Researcher: The target is nicotinate-nucleotide adenylyltransferase from Flavobacteriaceae, with this sequence: MRTLVSILAVCLTFASYAQKDNNQATSIALEDVLITSNANYLQAVQDESTPATVKKLQREVATYSLRENSEFDQSVKTPFEMVFKNAHGQIDAFYDVSGKVISSYEKFRNILLPEPIRDQVFHDNLDWEMISNQYSSSYTLDNKIRRTYKIKLQNGKHKKDVIIKLPN

The starting minibinder is: MNYLYLSADEYEAIKKLFVSAIMAVQAAMEEVDDDDDEEDDRELRALWREIARAYIRFREAHERQQRRRRRRQ

Structure prediction before any mutation:
């Protein structure tokens, strides 16, 4: 129990630290390598129906750098689990030792809907107003992806949920 | 762990079970409304993390076993 708590705390610290450190020259070189390594992840989780703020965080997941050379530098740890957060939600990601994303789960609330999703929802619900929205996705290696919008609408005292499961 | 040897077919079958379990838990996580039940969401996320971690270690143990087999042959 204490070991699991310690591992989670270290993972959260690394996630915050990685977001801060990897926007300079070193990240350009490592981004090229990691983007190639995680191109399948990005292709599976991103299209025009993915929220922009989620895409930004997904790029951080894909480019997360294993900043170690295990043959010569033992001071850097590579956690198996990383959590990436923004104001609207988070992505939990699991990596193998090579830095490949093996599984991820995302849940975000009250994001700016991409235009295709906003048009779909309101074209079919002209007199309704959105109260809230949720975006979630599930990814596992071999391109098993699920992406879902849950949108709560209101018209006067009537409420309904619109569920949009994106094609894969 | 080090004394469990799997055939290629057995490895693939167990791998598929891990993937199916992960997807089932994630589907349940999707169905939980965060506004109504943060406790259930937390419990499902913990379950997903345990299964995903076990899956990764299972894959890594298999890769180590395959490297040992290649060196002995």
């Amino acid at each position: 129990m204490r070991t699991l708590v310690s591992i989670l705390a270290v993972c959260l610290t690394f996630a915050s630290y990685a977001q801060k450190d990897n926007n300079q020259a070193t990240s350009i070189a490592l981004e090229d390598v990691l983007i190639t390594s995680n191109a399948n992840y990005l292709q599976a989780v991103q299209d025009e129906s993915t929220p922009a703020t989620v895409k930004k965080l997904q790029r951080e997941v894909a480019t997360y750098s294993l900043r170690e050379n295990s043959e010569f530098d033992q001071s850097v740890k590579t956690p198996f689990e990383m959590v990436f957060k923004n104001a609207h939600g988070q992505i939990d990601a699991f990596y193998d030792v090579s830095g490949k994303v093996i599984s991820s789960y995302e849940k975000f609330r009250n994001i700016l809907l991409p235009e295709p999703i906003r048009d779909q929802v309101f074209h079919d619900n002209l007199d309704w107003e959105m109260i809230s929205n949720q975006y979630s996705s599930s990814y596992t290696l071999d391109n098993k992806i699920r992406r879902t919008y849950k949108i709560k609408l209101q018209n006067g005292k009537h409420k309904k949920d619109v569920i949009i499961k994106l094609p894969n | 762990m080090n004394y469990l040897y799997l055939s290629a077919d057995e490895y693939e079958a167990i791998k598929k079970l891990f993937v199916s379990a992960i997807m089932a838990v994630q589907a349940a996580m999707e169905e939980v409304d965060d506004d109504d039940d943060e406790e259930d969401d937390r419990e499902l996320r913990a379950l997903w993390r345990e299964i995903a971690r076990a899956y990764i270690r299972f894959r890594e143990a298999h890769e180590r076993q395959q490297r040992r087999r290649r060196r002995r042959q």

Modeller: All structures and binding changes here are computational predictions, not measurements.

Researcher: Is there any binding benefit from glutamate in place of the binder's Asp35?

Modeller: No predicted benefit, and no harm. Asp35 sits in a loop with no stable contact, while the longer glutamate reaches the target's Arg109 and forms a salt bridge. Exposed charge pairs often add little, which may apply here. The starting design remains the baseline.

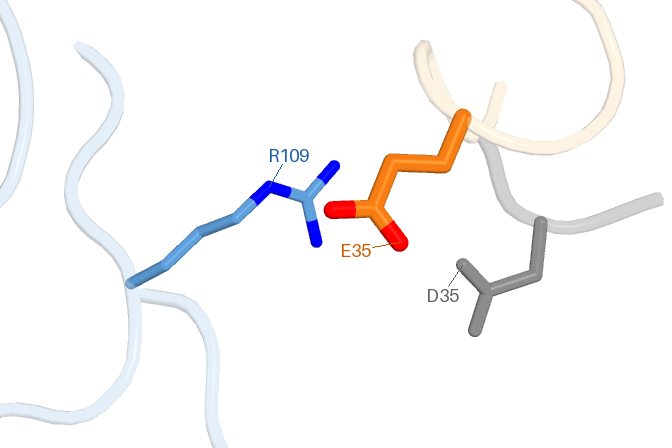
Glutamate in place of Asp35 beside Arg109, with the old side chain gray, the new one orange and the target blue. Each close-up shows one of several predicted models, with close polar atoms joined by dashes; the text counts only contacts that most of the models share.

Researcher: Would a variant with tyrosine in place of Asp34 outcompete the baseline?

Modeller: No, it would plausibly lose. This loop aspartate forms a salt bridge with the target's Lys107. Tyrosine lies against Lys107 and Arg109, but that apparently doesn't make up for the missing charge.

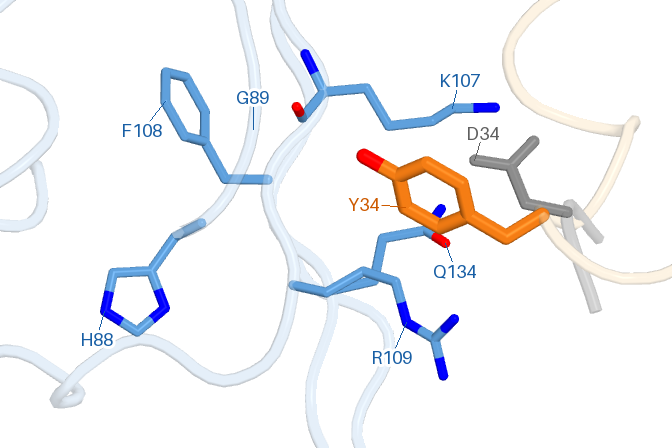
Tyrosine in place of Asp34, near target residues including Lys107 and Arg109.

Researcher: Does phenylalanine in place of Trp48 strengthen or weaken binding?

Modeller: It's predicted to weaken it. From helix 2, Trp48 covers the target's Asp92, Phe94 and Ser103 through Tyr105, and hydrogen-bonds to Ser103. Phenylalanine is smaller and cannot donate that bond, but this variant's placement is too uncertain to show what is lost.

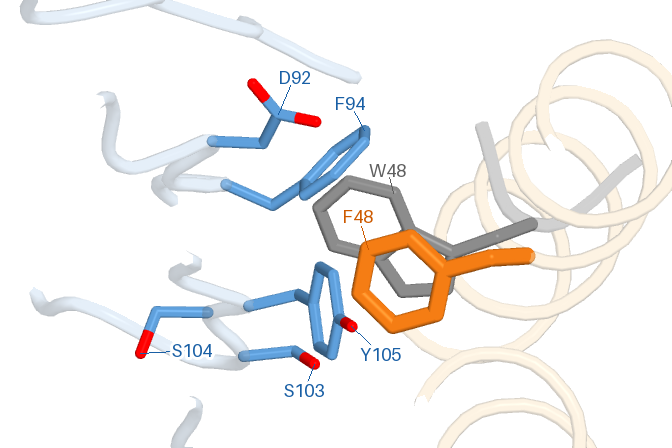
Phenylalanine in place of Trp48, with the target's Asp92, Phe94, Ser103 and Tyr105.

Researcher: Any benefit from leucine in place of Met23?

Modeller: None; it's a predicted liability. Met23, in helix 1, rests against the target's Lys144. Branched leucine may fit less readily than flexible methionine, though there is no reliable bound structure to check.

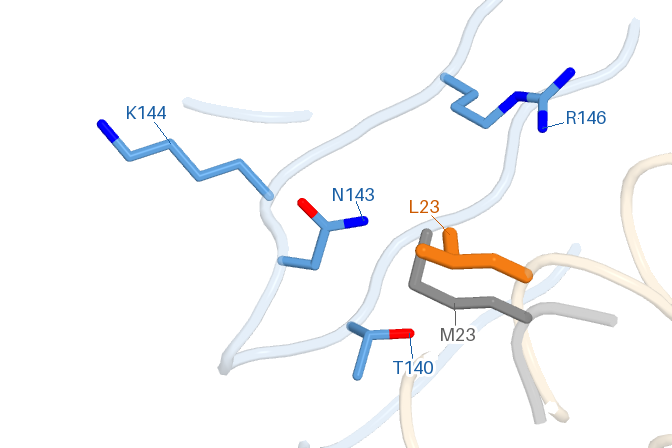
Leucine in place of Met23, near the target's Thr140, Lys144 and Arg146.

Researcher: Would glycine in place of Asp34 beat the baseline?

Modeller: No, it's expected to lose. The salt bridge to the target's Lys107 disappears, and glycine only grazes Arg109 and Gln134. Since both bulky and tiny neutral replacements fare worse, the charge probably matters.

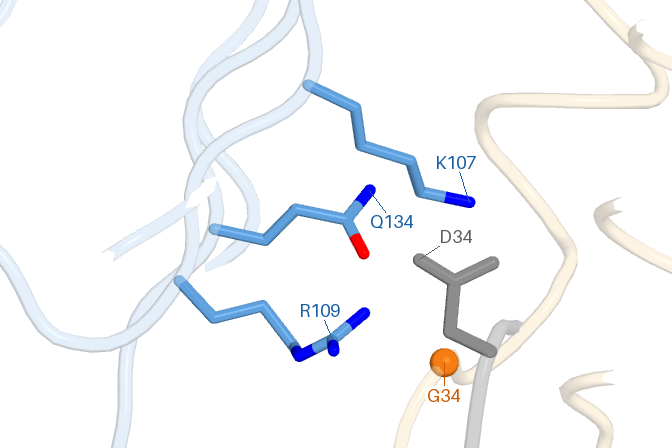
Glycine in place of Asp34, with the target's Lys107, Arg109 and Gln134.

Researcher: Is binding stronger or weaker with tryptophan in place of Met29?

Modeller: Weaker, by the prediction. Met29, in helix 1, leans on the target's Tyr105 while its backbone hydrogen-bonds to Lys107. A rigid double ring might crowd that spot, but the variant can't be positioned with confidence.

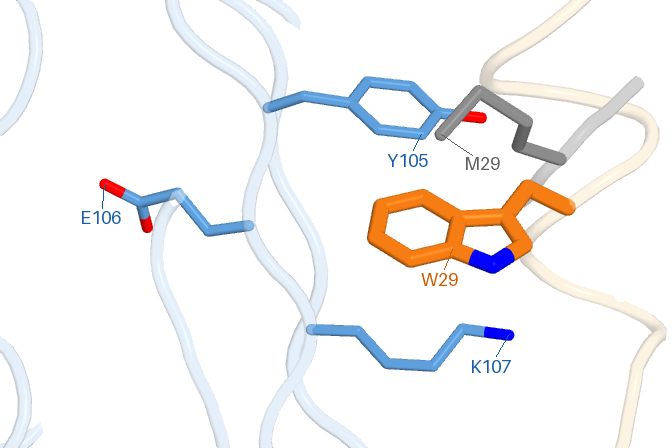
Tryptophan in place of Met29, beside the target's Tyr105, Glu106 and Lys107.

Researcher: Is anything gained from aspartate in place of Glu60?

Modeller: No, it's predicted to hurt. Glu60, in helix 2, only brushes the target's Asp96 and Val97, and the variant's binding arrangement is unclear, so contacts don't explain this. Aspartate's poorer fit in helices could contribute.

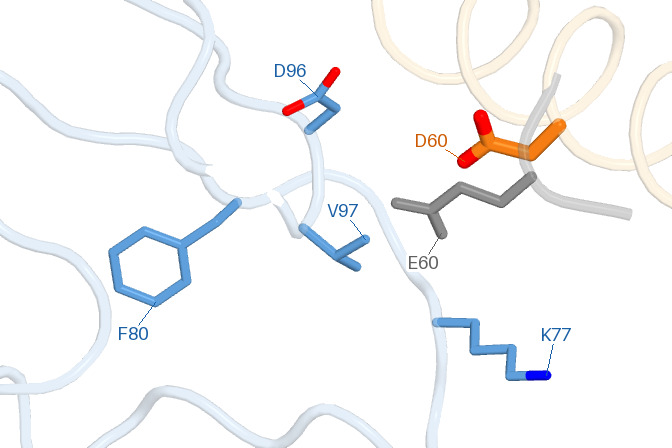
Aspartate in place of Glu60, near target residues including Asp96 and Val97.

Researcher: Would isoleucine in place of Glu31 give a variant that outcompetes the baseline?

Modeller: Plausibly not; the predictions have them evenly matched. Either side chain at this helix 1 position hardly meets the target's Lys150, so its chemistry seems to matter little. The baseline is still the starting design.

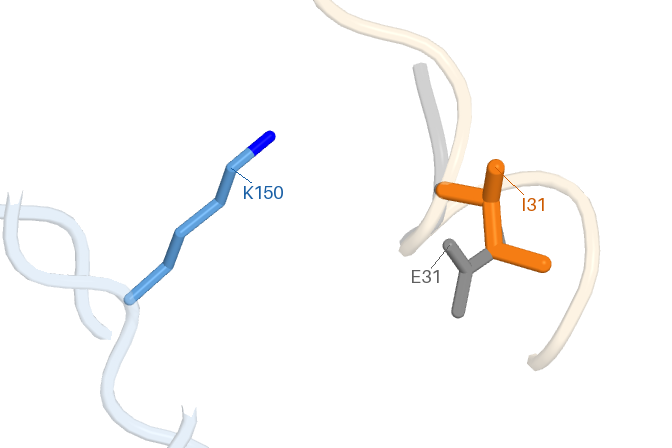
Isoleucine in place of Glu31, near the target's Lys150.

Researcher: Does tyrosine in place of Arg59 strengthen or weaken binding?

Modeller: It's predicted to strengthen it. Arg59, in helix 2, just skims the target's Ile102 and Leu141. Tyrosine settles against Ile102 and Asp96, and the binder's Glu60 now contacts Asp96 too. A broad ring probably covers this partly nonpolar patch better than a charged chain. This variant becomes the baseline.

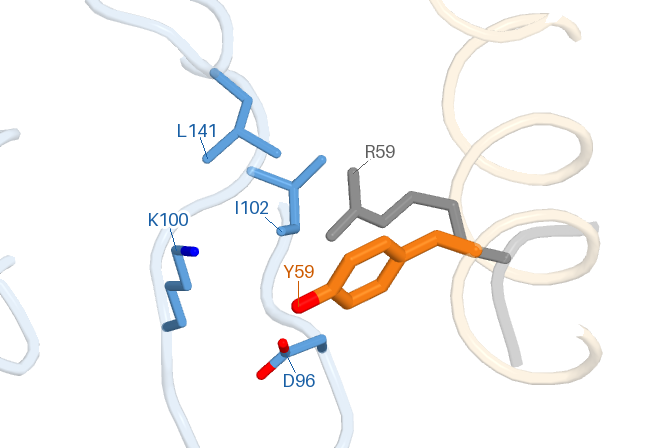
Tyrosine in place of Arg59, with the target's Asp96, Lys100, Ile102 and Leu141.

Researcher: Any benefit from threonine in place of Ile56?

Modeller: Yes, a predicted benefit. Ile56, in helix 2, contacts the target's Phe94 and Ile102; threonine keeps Ile102 and trades Phe94 for Pro79. The binder's Met23 gains contact with the target's Ile145 and Arg146, while Gln26 and Trp48 lose their hydrogen bonds to the target's Ser104 and Ser103, respectively. The smaller side chain may let the helices reseat. Thr56 joins Tyr59 in the baseline.

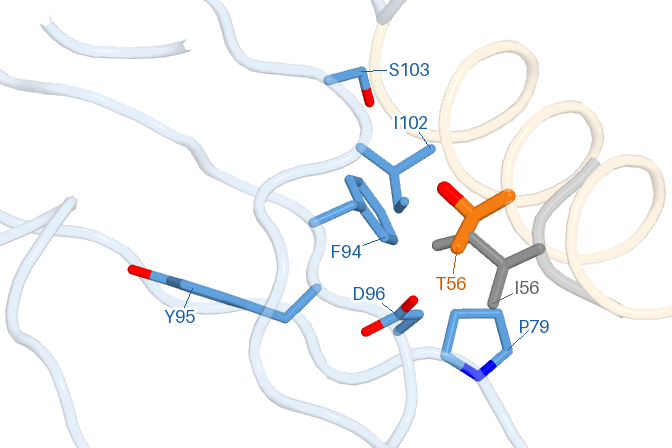
Threonine in place of Ile56, among target residues including Pro79, Phe94 and Ile102.

Researcher: Would isoleucine in place of Arg53 win against that baseline?

Modeller: No, it would plausibly lose. Arg53, in helix 2, touches the target's Phe94 and forms a salt bridge with Glu81. Isoleucine keeps Phe94 and adds Pro79, but gives up the charge pair, which is the likely cost.

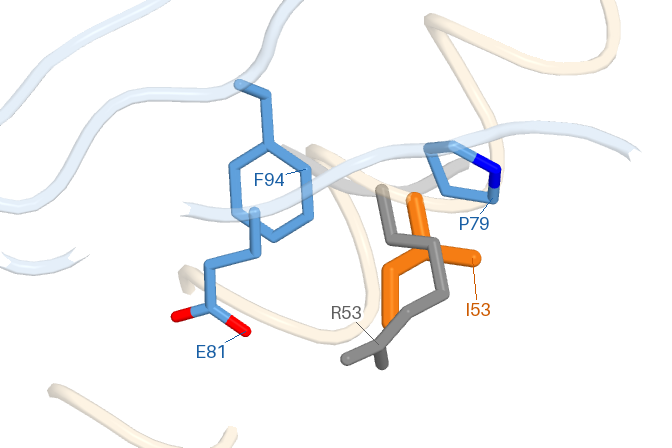
Isoleucine in place of Arg53, with the target's Pro79, Glu81 and Phe94.

Researcher: Does asparagine in place of Ala54 strengthen or weaken binding?

Modeller: Neither; predicted binding stays about the same. This helix 2 position has no lasting contact with the target before or after, and the baseline keeps alanine.

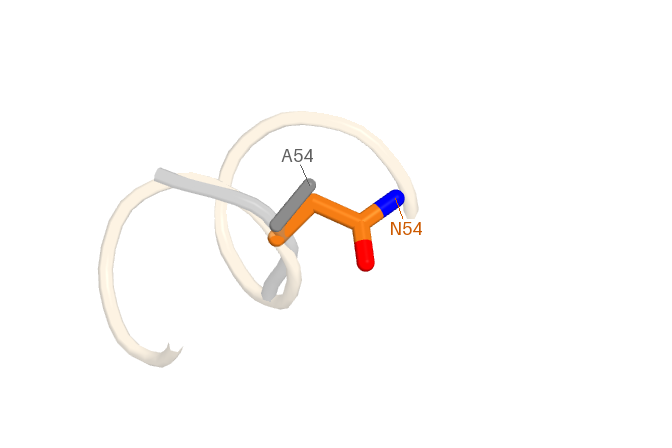
Asparagine in place of Ala54, with no target residue close enough to draw.

Researcher: On the current baseline, is there any benefit from phenylalanine in place of Trp48?

Modeller: None; it's a predicted liability here too. The smaller ring retains the target's Phe94, Ser104 and Tyr105 but no longer reaches Asp92, and the binder's Arg53 slips off Phe94. Tryptophan's breadth seems to count.

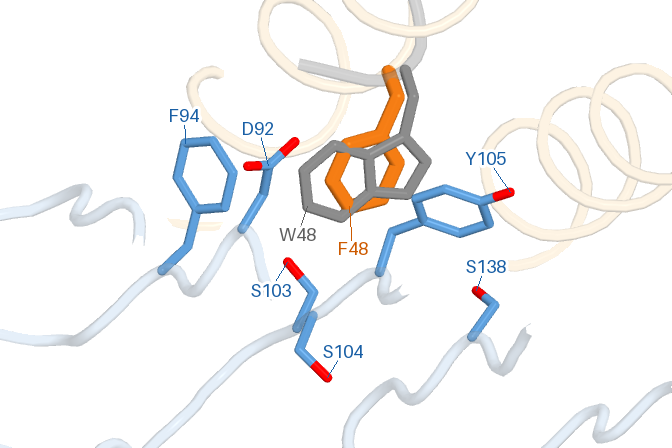
Phenylalanine in place of Trp48, among target residues including Asp92, Phe94, Ser104 and Tyr105.

Researcher: Would tyrosine in place of Trp48 outcompete the baseline?

Modeller: No, it's expected to lose. Tyrosine hydrogen-bonds to the target's Ser103 and the backbone of Tyr105, and still lies against Phe94 and Tyr105, but sheds the packing against Asp92 and Ser104. The new bonds apparently can't replace that coverage.

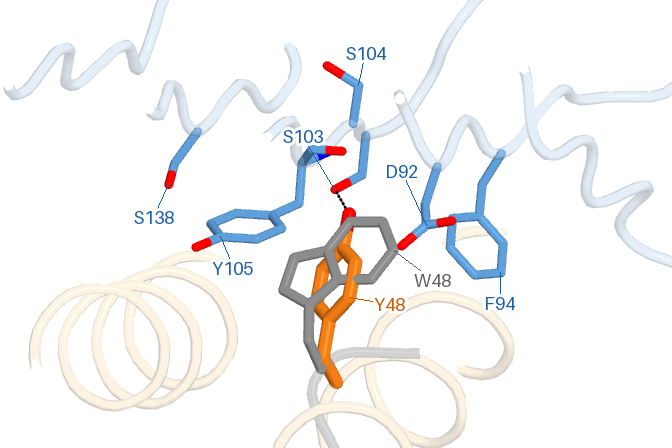
Tyrosine in place of Trp48, with the target's Asp92, Phe94, Ser103 and Tyr105.

Researcher: Is binding stronger or weaker with histidine in place of Trp48?

Modeller: It's predicted to be weaker. Of tryptophan's partners on the target, histidine keeps only Tyr105. All the smaller rings fall short, which suggests that this site needs a large aromatic surface.

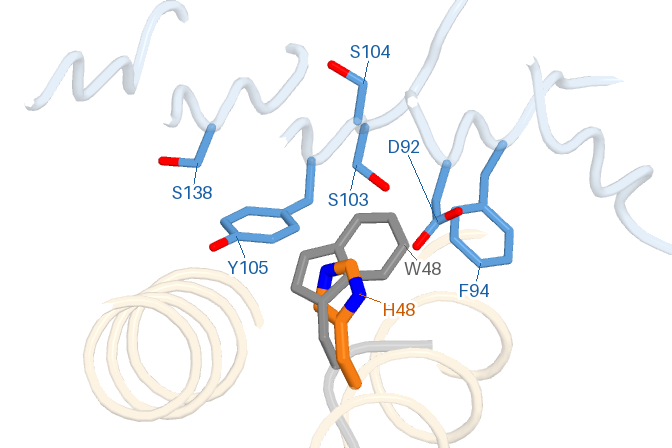
Histidine in place of Trp48, near the target's Asp92, Phe94, Ser104 and Tyr105.

Researcher: Any benefit from glycine in place of Gln26?

Modeller: Yes, a large predicted benefit. Gln26, in helix 1, presses against the target's Tyr105, Ser137, Ser138 and Arg146, hydrogen-bonding to the backbone of the last two. Glycine scarcely touches Tyr105 and Ser138. However, the binder's Met23 now reaches the target's Tyr139, and the backbones of Met29 and Glu30 hydrogen-bond to the target's Lys107 and Gln134, respectively.

Those bonds also appear in the His48 variant, so they can't be the whole explanation. Glycine usually destabilizes a helix, but removing the side chain may let this one sit more comfortably against the target's strands. Gly26 enters the baseline.

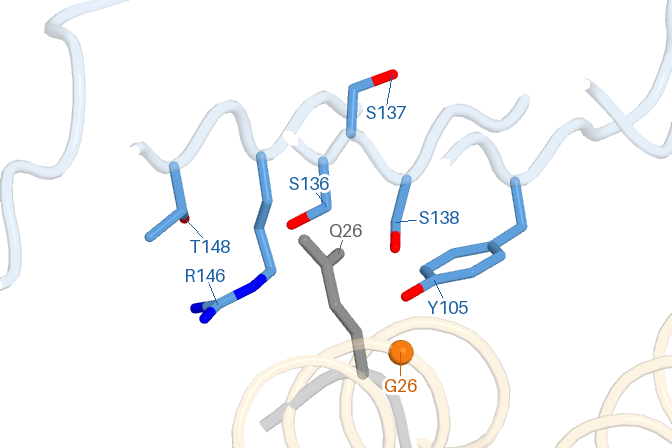
Glycine in place of Gln26, facing target residues including Tyr105, Ser137, Ser138 and Arg146.

Researcher: Would tyrosine in place of Glu30 outcompete this baseline?

Modeller: No, it would plausibly lose. Glu30, in helix 1, forms a salt bridge with the target's Arg146 and hydrogen-bonds to Thr148 and, through its backbone, Gln134. Tyrosine rests against Ser136, Thr148 and Ile163 but makes none of those bonds, probably a poor exchange at this polar site.

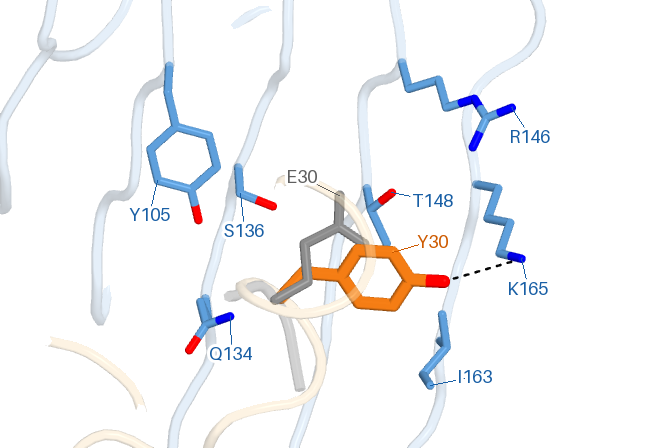
Tyrosine in place of Glu30, among target residues including Ser136, Arg146, Thr148 and Ile163.

Researcher: Which design comes out best overall?

Modeller: The one combining Gly26, Thr56 and Tyr59. It is predicted to bind far better than the starting design, with a confidently modelled interface. Its sequence is: MNYLYLSADEYEAIKKLFVSAIMAVGAAMEEVDDDDDEEDDRELRALWREIARAYTRFYEAHERQQRRRRRRQ

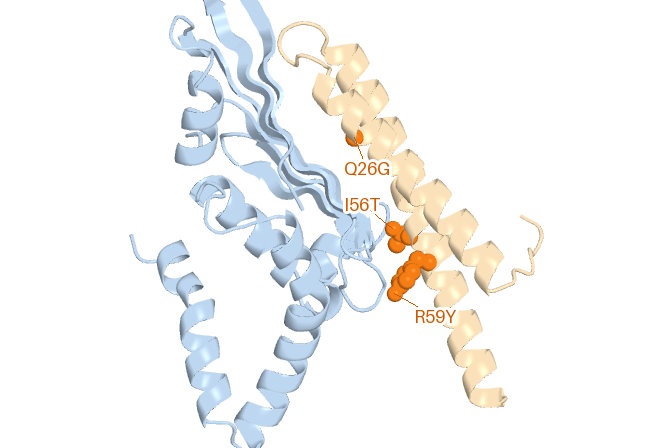
The final complex, with the target pale blue, the binder pale orange and the mutated side chains as orange spheres.

Researcher: What does this target want from a binder?

Modeller: The predictions favor broad aromatic coverage from helix 2: tryptophan at 48 across the target's Phe94 and Tyr105, and tyrosine at 59 against Ile102 and Leu141. They favor less bulk elsewhere, with glycine over glutamine at 26 and threonine over isoleucine at 56. Methionine is preferred at 23 and 29, and glutamate at 60, though the reasons are less certain.

They also favor complementary charges: the binder's Glu30, Asp34 and Arg53 opposite the target's Arg146, Lys107 and Glu81, respectively. The mutations tried at 31, 35 and 54 make little predicted difference. The changes to avoid are shrinking the ring at 48 and trading those salt bridges for neutral side chains, even ones that add packing.